# Mutating a minibinder against a DUF4019 domain

The target is a DUF4019 domain-containing protein from Flavobacteriales. Its site combines a helical surface, an exposed β-strand and neighboring loops, and the binder is a 70-residue miniprotein.

Target sequence: MKKFIIILFGLLLFNNLLAQKHTTKYITEANKIGLEWWNQVNTSEYQKAYNLLSDILKTRFTFNSWKKQISLLMDEYGTFENRSVIDTYFMSEIEGLEDGFYVVIKYRSEYTKTKNHTENLLLKQNDNLKWEIFDFNYEFQNIEVPEKL

Starting binder: MLTELEKLVKRLAEKFKKLAEDSDDDDDDDFEAYLYGAPPTYVERDENGNIIRAFYSWFPNPDYIDFLLQ

The two are predicted to dock like this:
Amino acid sequence: MKKFIIILFGLLLFNNLLAQKHTTKYITEANKIGLEWWNQVNTSEYQKAYNLLSDILKTRFTFNSWKKQISLLMDEYGTFENRSVIDTYFMSEIEGLEDGFYVVIKYRSEYTKTKNHTENLLLKQNDNLKWEIFDFNYEFQNIEVPEKL
Amino acid sequence: MLTELEKLVKRLAEKFKKLAEDSDDDDDDDFEAYLYGAPPTYVERDENGNIIRAFYSWFPNPDYIDFLLQ
Repeated sequence: MKKFIIILFGLLLFNNLLAQKHTTKYITEANKIGLEWWNQVNTSEYQKAYNLLSDILKTRFTFNSWKKQISLLMDEYGTFENRSVIDTYFMSEIEGLEDGFYVVIKYRSEYTKTKNHTENLLLKQNDNLKWEIFDFNYEFQNIEVPEKL
Repeated sequence: MLTELEKLVKRLAEKFKKLAEDSDDDDDDDFEAYLYGAPPTYVERDENGNIIRAFYSWFPNPDYIDFLLQ
């Protein structure tokens, strides 16, 4: 009697597992690009890091303008010490931004001159299904970082 | 006396302002339109007026910023 209900429930669970697999793939791919980008920024490979920016950012900033601003920020931060991923999100849309798939990566970072601040990357998938840096944002706050969150 | 966070916010604002003022006019006419660090995109203060959160973004869209601050 309940066999059709069990089969339908099983199909719904299977579809949910497939959606999670796709989200996990996107986050994994975007996280590799985010780590590559930060490594380039933190080792002053600014041309390589600029090349990973989305076209909208390359239109908004020339290489020279972007390099001046990011290097000023890195000089204020000091020497890089460590970074850890706090959280990642996949978003199929973000209100206020152009249509597309996005991954947000939140980092906690430490440098010799600045401690315990959040660095976020926003990556967007382009038409060739590759992940590009769409925004970098950073935050300073006096909130203690939870050890397990 | 200023907190370390307030000192940082003010120092960044001064440095980015100087960067924009000292830019070579030949190459960077658009530079001043898209400054980071001066001022913060979002600031949160406690009931005493102390800055407890300063947030900076390349995209100052309010809906996007609200999403990120959650």

At the start, the binder's first two helices lie against the target's helical surface, from Arg60 to Glu76. Its second strand pairs with the target's Tyr138 to Asn142, the following loop sits by target Asp135, and its third helix reaches target Met91 and Leu97.

Every structure and outcome here is a prediction, with nothing measured in the laboratory. Each mutant is made from the running best and compared with it. Mutated residues are always the binder's, and the partners they contact are the target's.

## Phe59Leu and Phe67Arg

Loop residue Phe59 touches target Arg60, Phe134 and Asp135, while Phe67, in the third helix, covers Met91 and Val104. This mutant is predicted to bind worse and is dropped.

The binder shifts. Leu59 keeps Phe134 and Asp135, but Arg67 leaves the hydrophobic patch to hydrogen-bond with the backbone of Glu95. Uncovering that patch is a plausible cost.

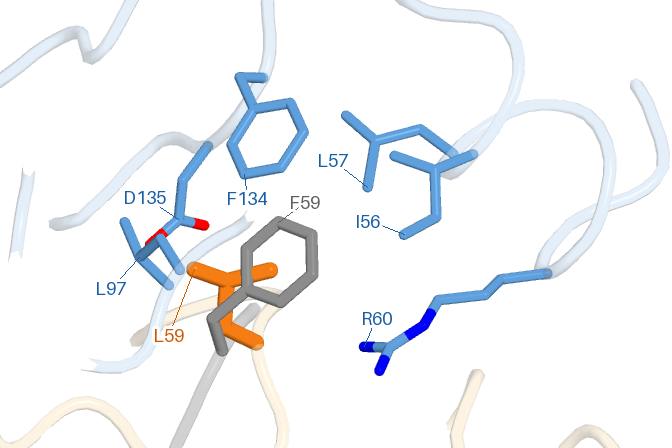
Phe59Leu near target Arg60, Phe134 and Asp135, with the old side chain gray, the new one orange and target residues blue. Only one of the repeated predictions is pictured each time, with dashes for its possible hydrogen bonds; some don't hold up in repeat predictions, and the text doesn't count them.

## Asp28Glu and Trp58Glu

Asp28, in the second helix, bonds to target Asn64 and forms a salt bridge with Lys68. Trp58, in the loop, lies against Leu57, Phe61, Trp66 and Asp135. The change badly hurts predicted binding.

The mutant cannot be placed reliably, so its contacts are unknown. Glu58 is the likelier culprit, since it would bring a negative charge among hydrophobic residues and beside Asp135.

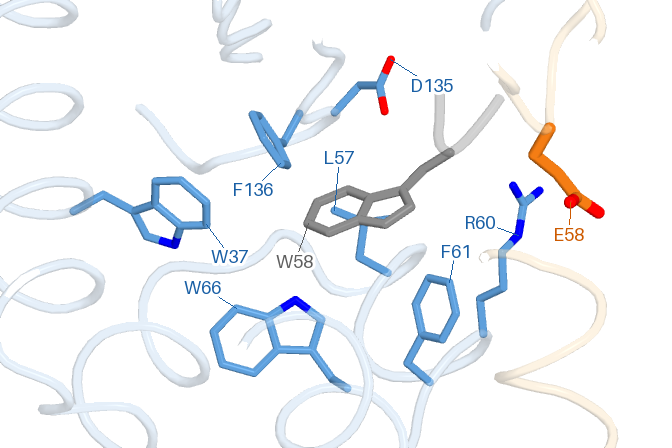
Trp58Glu laid onto the earlier design's pose, among target Leu57, Phe61, Trp66 and Asp135.

## Leu5Ala, Leu19Pro and Asp27Gln

In the first helix, Leu5 touches target Phe140 and Gln141, and Leu19 touches Lys68, Gln69 and Leu72. Asp27 has no lasting partner. These mutations are likely detrimental to binding.

Ala5 reaches only Phe140, and neither Pro19 nor Gln27 engages the target. Nonpolar contact shrinks at both ends of the helix, which proline may also distort.

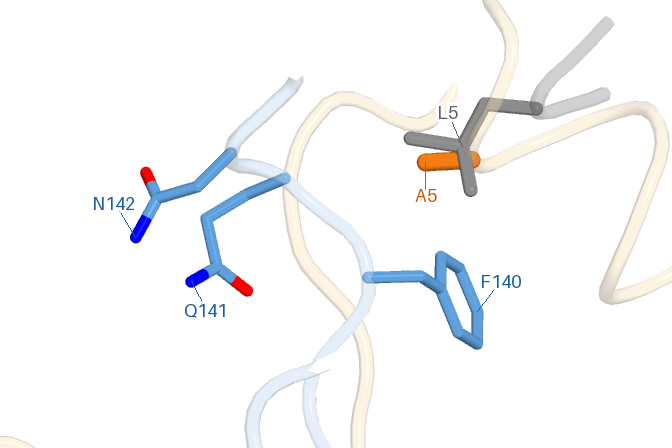
Leu5Ala beside target Phe140, Gln141 and Asn142.

## Asp29Arg, Gly37Leu and Trp58Gln

In the second helix, Asp29 makes no persistent contact and Gly37 only grazes target Tyr138. Trp58 still lies against Leu57, Phe61, Trp66 and Asp135. The predicted outcome is a more stable complex, and this mutant becomes the running best.

Arg29 hydrogen-bonds to the backbone of target Thr59, and Leu37 rests on Phe61 and Gln69. Gln58 hydrogen-bonds through its backbone to Arg60 and Asp135. Leucine may take over some of the tryptophan's burial of Phe61, though the credit cannot be divided among the three.

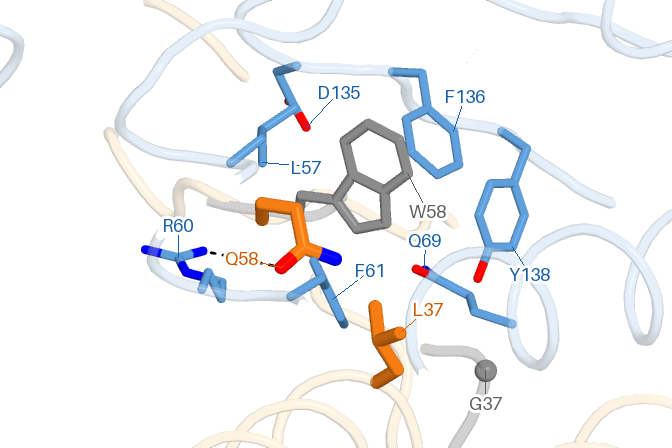
Trp58Gln and Gly37Leu around target Arg60, Phe61, Gln69 and Asp135.

## Arg11Ala, Gln58Leu and Phe59Glu

Arg11, in the first helix, forms a salt bridge with target Glu76. Gln58 touches Leu57 and Asp135, and Phe59 sits among Ile56, Leu97, Phe134 and Asp135. Against this mutant, the running best is expected to remain the better binder.

Ala11 gives up the salt bridge, while Leu58 keeps the backbone bonds. Glu59 pairs with Arg60 but leaves Ile56 and Phe134, probably a poor exchange in a largely nonpolar pocket.

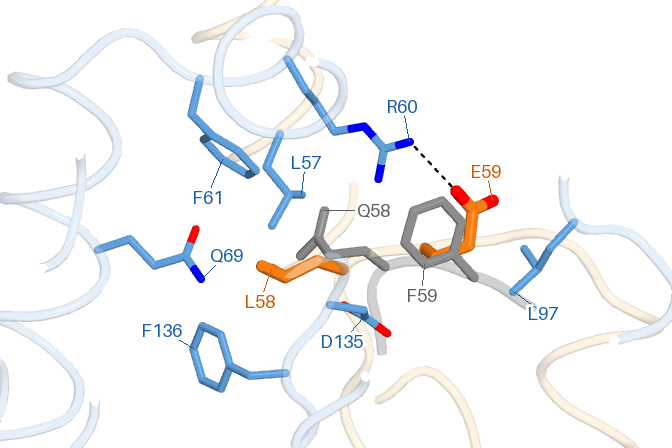
Gln58Leu and Phe59Glu near target Arg60, Phe61, Leu97 and Asp135.

## Tyr56Met and Phe59Ile

Tyr56, on the pairing strand, shares backbone hydrogen bonds with target Tyr138 and lays its ring against Tyr138 and Phe140. Phe59 occupies the pocket by Ile56 and Phe134. Predicted to bind worse, this variant is discarded.

Met56 preserves the pairing but loses Phe140, and Ile59 loses Ile56. Both remain hydrophobic, so shape probably matters as well.

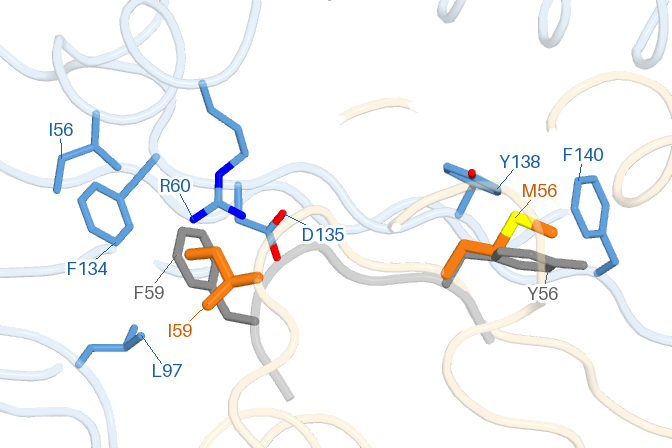
Phe59Ile and Tyr56Met with target Ile56, Phe134, Tyr138 and Phe140.

## Leu5Gln and Arg29Glu

Leu5 now touches target Phe140, Gln141 and Asn142. Arg29 bonds to the backbone of Thr59 and leans on Arg60. The change hurts computed binding severely.

Gln5 keeps its neighbors and even bonds to the backbone of Gln141, whereas Glu29 disengages. Glutamate cannot donate the hydrogen bond that arginine did, and glutamine may be a poorer cover for Phe140.

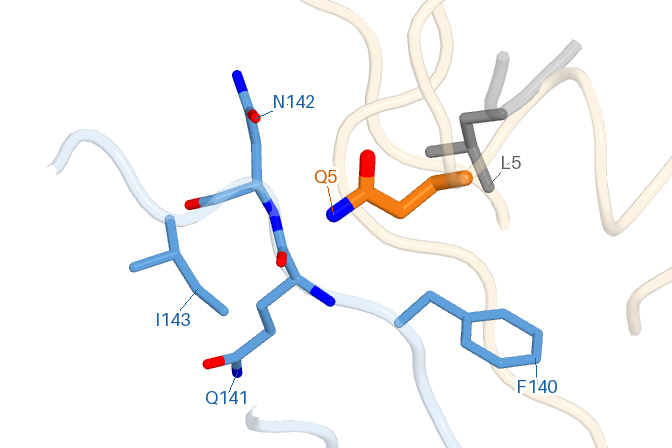
Leu5Gln against target Phe140, Gln141 and Asn142.

## Lys15Tyr and Gln58Ile

Lys15, in the first helix, touches target Leu72 and pairs with Glu76. The backbone of Gln58 bonds to Arg60 and Asp135. Relative to the running best, the pair is likely to weaken binding.

Tyr15 keeps Leu72 without the salt bridge, and Ile58 loses the bond to Asp135, perhaps because its β-branch constrains the loop. Either loss could be responsible.

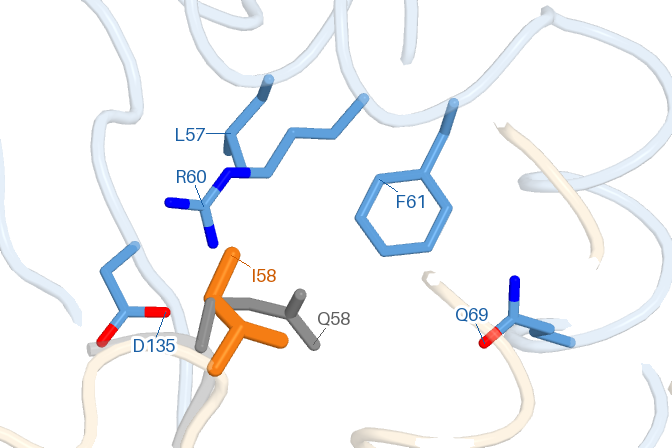
Gln58Ile near target Leu57, Arg60, Phe61 and Asp135.

## Ile52Thr and Leu69Val

Ile52 pairs with target Asn142 through its backbone, and Leu69, near the binder's C-terminus, just brushes Glu139. The mutations are predicted to stabilize the complex, and both are carried forward.

Thr52 keeps the same pairing, and Val69 has no regular partner. Threonine suits an exposed strand, but the contacts do not explain the gain.

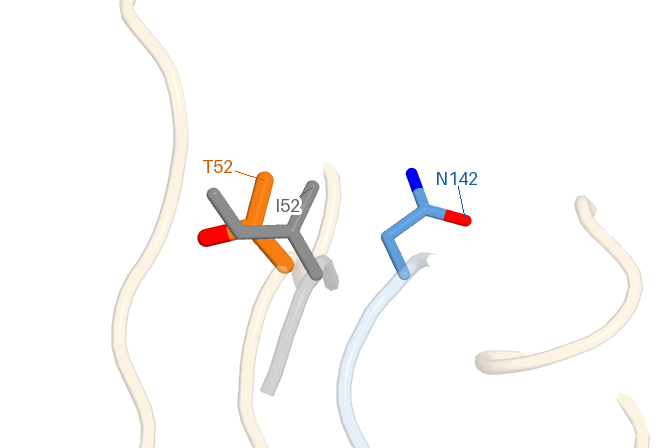
Ile52Thr beside target Asn142.

## Leu8Lys, Phe16Trp and Ser57His

Along the first helix, Leu8 touches target Glu76 and Phe140, and Phe16 touches Gln69 and Leu72. Ser57, on the strand, hydrogen-bonds to Asp135. With these mutations, the running best is expected to be by far the better binder.

No trustworthy arrangement of the complex emerges. A charge beside Phe140, or larger side chains crowding the other two positions, could each be to blame.

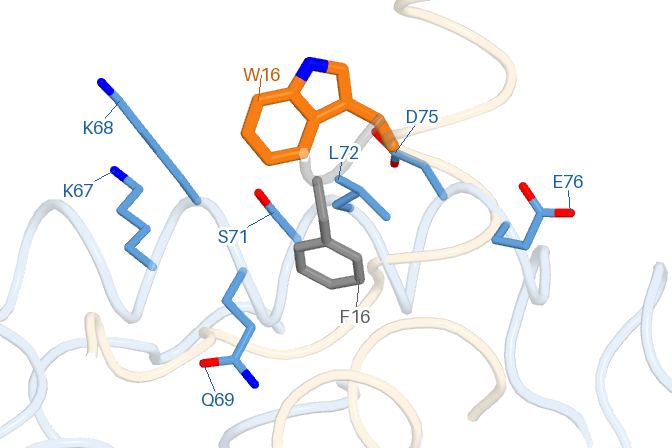
Phe16Trp laid onto the earlier design's pose, near target Lys68, Gln69 and Leu72.

## Leu12Arg and Ser57Ile

Leu12, in the first helix, lies against target Glu76 and Phe140, and Ser57 bonds to Asp135. This variant binds worse in the prediction and is set aside.

Arg12 gains a salt bridge with Glu76 and a hydrogen bond to Tyr138, while Ile57 trades the Asp135 bond for contact with Asn137. The binder moves, and its Leu5 and Lys15 lose contacts, suggesting that the new bonds come at the expense of overall fit.

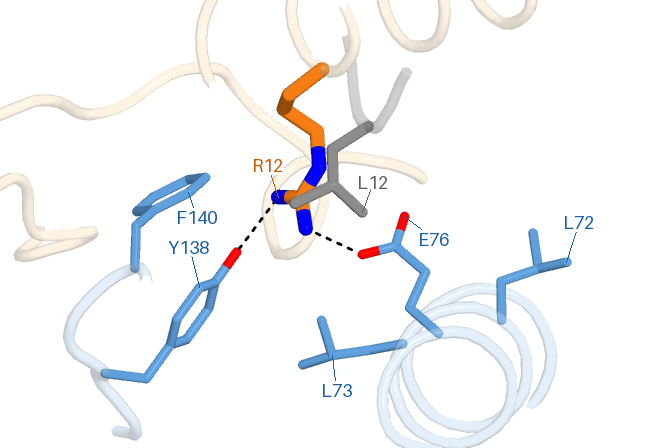
Leu12Arg among target Glu76, Tyr138 and Phe140.

## Asp24Lys, Tyr34Leu and Phe59Leu

Asp24, in the first helix, has no stable partner. Tyr34, in the second, touches target Ser65 and bonds to its backbone, and Phe59 contacts Ile56, Phe134 and Asp135. The change helps predicted binding, giving a new running best.

Leu34 touches Phe61 as well as Ser65, and binder Asp30 gains hydrogen bonds to Thr62, so the second helix may be seated better. Lys24 makes no lasting contact but could ease repulsion within the binder's acidic stretch. Leu59 keeps the phenylalanine's partners, which hints that Phe67Arg was the trouble when Phe59Leu first appeared, although the background has since changed.

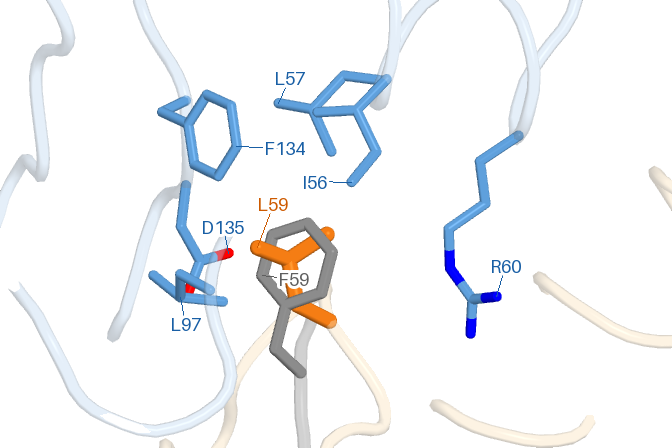
Phe59Leu among target Ile56, Phe134 and Asp135.

## Leu37Ile, Arg53Phe and Gln58Ser

Leu37 rests on target Phe61 and Gln69, and Arg53, on the strand, forms a salt bridge with Glu139. Besides its backbone bonds, Gln58 now touches Phe61 and Phe136 and hydrogen-bonds to Gln69. This combination is likely detrimental to binding.

Ile37 keeps the same partners. Phe53 forfeits the salt bridge and the short Ser58 loses Gln69 and Phe136, making these two the more probable causes.

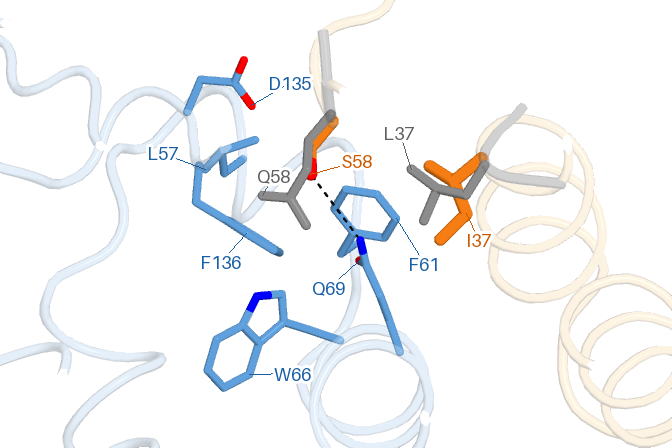
Gln58Ser and Leu37Ile near target Phe61, Gln69 and Phe136.

## Thr52Ile, Gln58Phe and Phe67Asn

Thr52 pairs with target Asn142, Gln58 bonds to Gln69, and Phe67 covers Met91 and Ile94. The computed outcome is a strongly destabilized complex.

Phe58 makes extensive contact, reaching Leu57, Phe61, Trp66 and Phe136, but cannot hydrogen-bond through its side chain. Asn67 leaves the hydrophobic patch, and Ile52 loses the pairing. Isoleucine paired well here earlier, so that loss may reflect displacement by the other mutations.

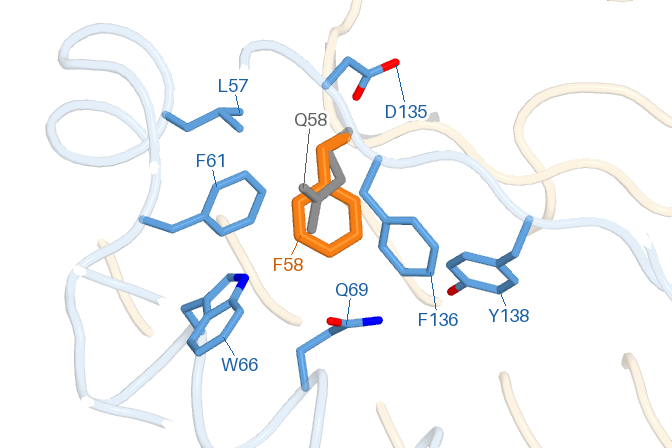
Gln58Phe among target Leu57, Phe61, Trp66, Gln69 and Phe136.

## Leu5Met and Ala54Arg

Leu5 touches target Phe140 and Gln141, and Ala54 pairs with Phe140 through its backbone. The running best is predicted to outperform this mutant by a wide margin.

Met5 keeps only Phe140, Arg54 retains the pairing, and binder Asp30 loses contacts with Thr62. Arginine may fit poorly where the strand meets the first helix, but the contacts scarcely account for so large a drop.

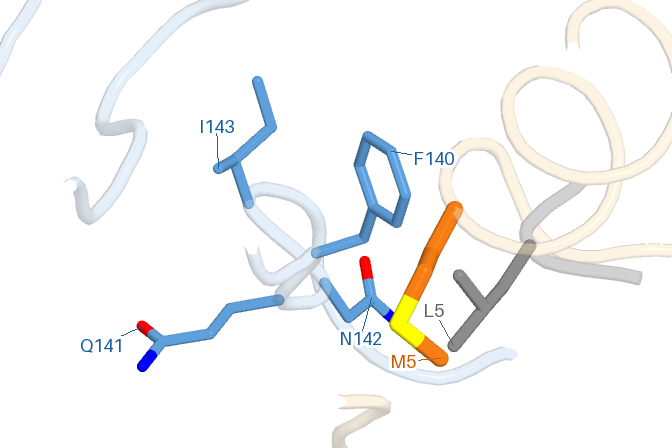
Leu5Met beside target Phe140 and Gln141.

## Arg11Asn, Leu12Gln and Tyr56His

Arg11 pairs with target Glu76, Leu12 touches Glu76 and Phe140, and Tyr56 lies against Tyr138 and Phe140. The variant is a weaker predicted binder and is not kept.

Asn11 loses the salt bridge, Gln12 hydrogen-bonds to Tyr138, and His56 retains the tyrosine's partners. Besides the lost charge pair, the more polar surface probably suits the target's aromatic rings less well.

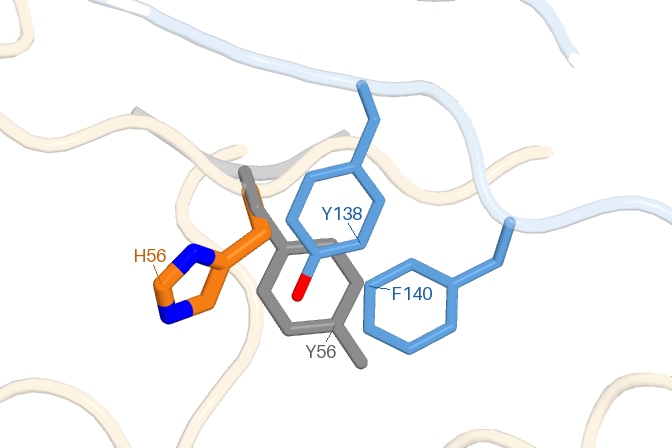
Tyr56His against target Tyr138 and Phe140.

## Leu19Val, Ala54Met and Gln58Asn

Leu19 touches target Lys68, Ala54 pairs with Phe140, and Gln58 bonds to Gln69. The change hurts modelled binding.

Val19 adds contact with Leu72, and Met54 with the side chain of Phe140. The shorter Asn58 bonds to the backbone of Phe136 in place of Gln69. That switch, or extra bulk at position 54, may be the cost, though the contacts do not settle it.

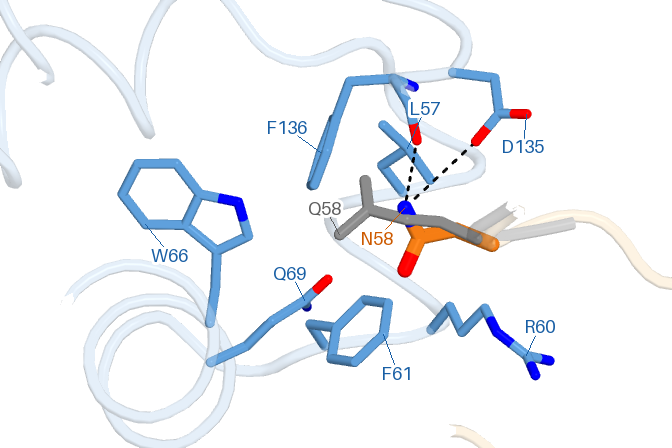
Gln58Asn near target Phe61, Gln69, Asp135 and Phe136.

## What this target wants from a binder

The overall best carries Asp24Lys, Asp29Arg, Tyr34Leu, Gly37Leu, Ile52Thr, Trp58Gln, Phe59Leu and Leu69Val. It is predicted to bind far better than the starting design, with a confidently modelled interface.

Final binder: MLTELEKLVKRLAEKFKKLAEDSKDDDDRDFEALLYLAPPTYVERDENGNITRAFYSQLPNPDYIDFLVQ

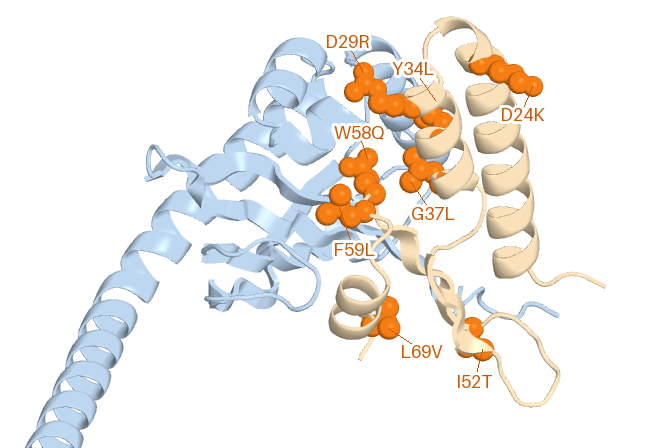
The whole final complex, with the target pale blue, the binder pale orange and side chains that differ from the start as orange spheres.

Because mutations always came in groups, preferences at single positions are inferences. The predictions favor a binder strand that pairs with target Tyr138, Phe140 and Asn142, carrying Thr52, a small Ala54 and an aromatic Tyr56. Binder Arg53 and Ser57 supply polar partners for target Glu139 and Asp135.

On the first helix, they favor leucines at 5, 8 and 12 around target Phe140, Phe16 against Leu72, and positive charges at 11 and 15 for Glu76. On the second, they favor leucines at 34 and 37 over target Phe61, with Arg29 bonding to the backbone of Thr59.

In the loop, glutamine is favored at 58, where its backbone bonds to target Arg60 and Asp135 and its side chain reaches Gln69. Position 59 suits leucine or phenylalanine against target Ile56 and Phe134, and Phe67 covers Met91.

The predictions disfavor glutamate at binder positions 29, 58 and 59, proline in the first helix, bulk at 54 and 57, and polar replacements at 5, 8, 12 and 67. An added hydrogen bond or salt bridge is not enough when a mutant also gives up well-fitted hydrophobic contact.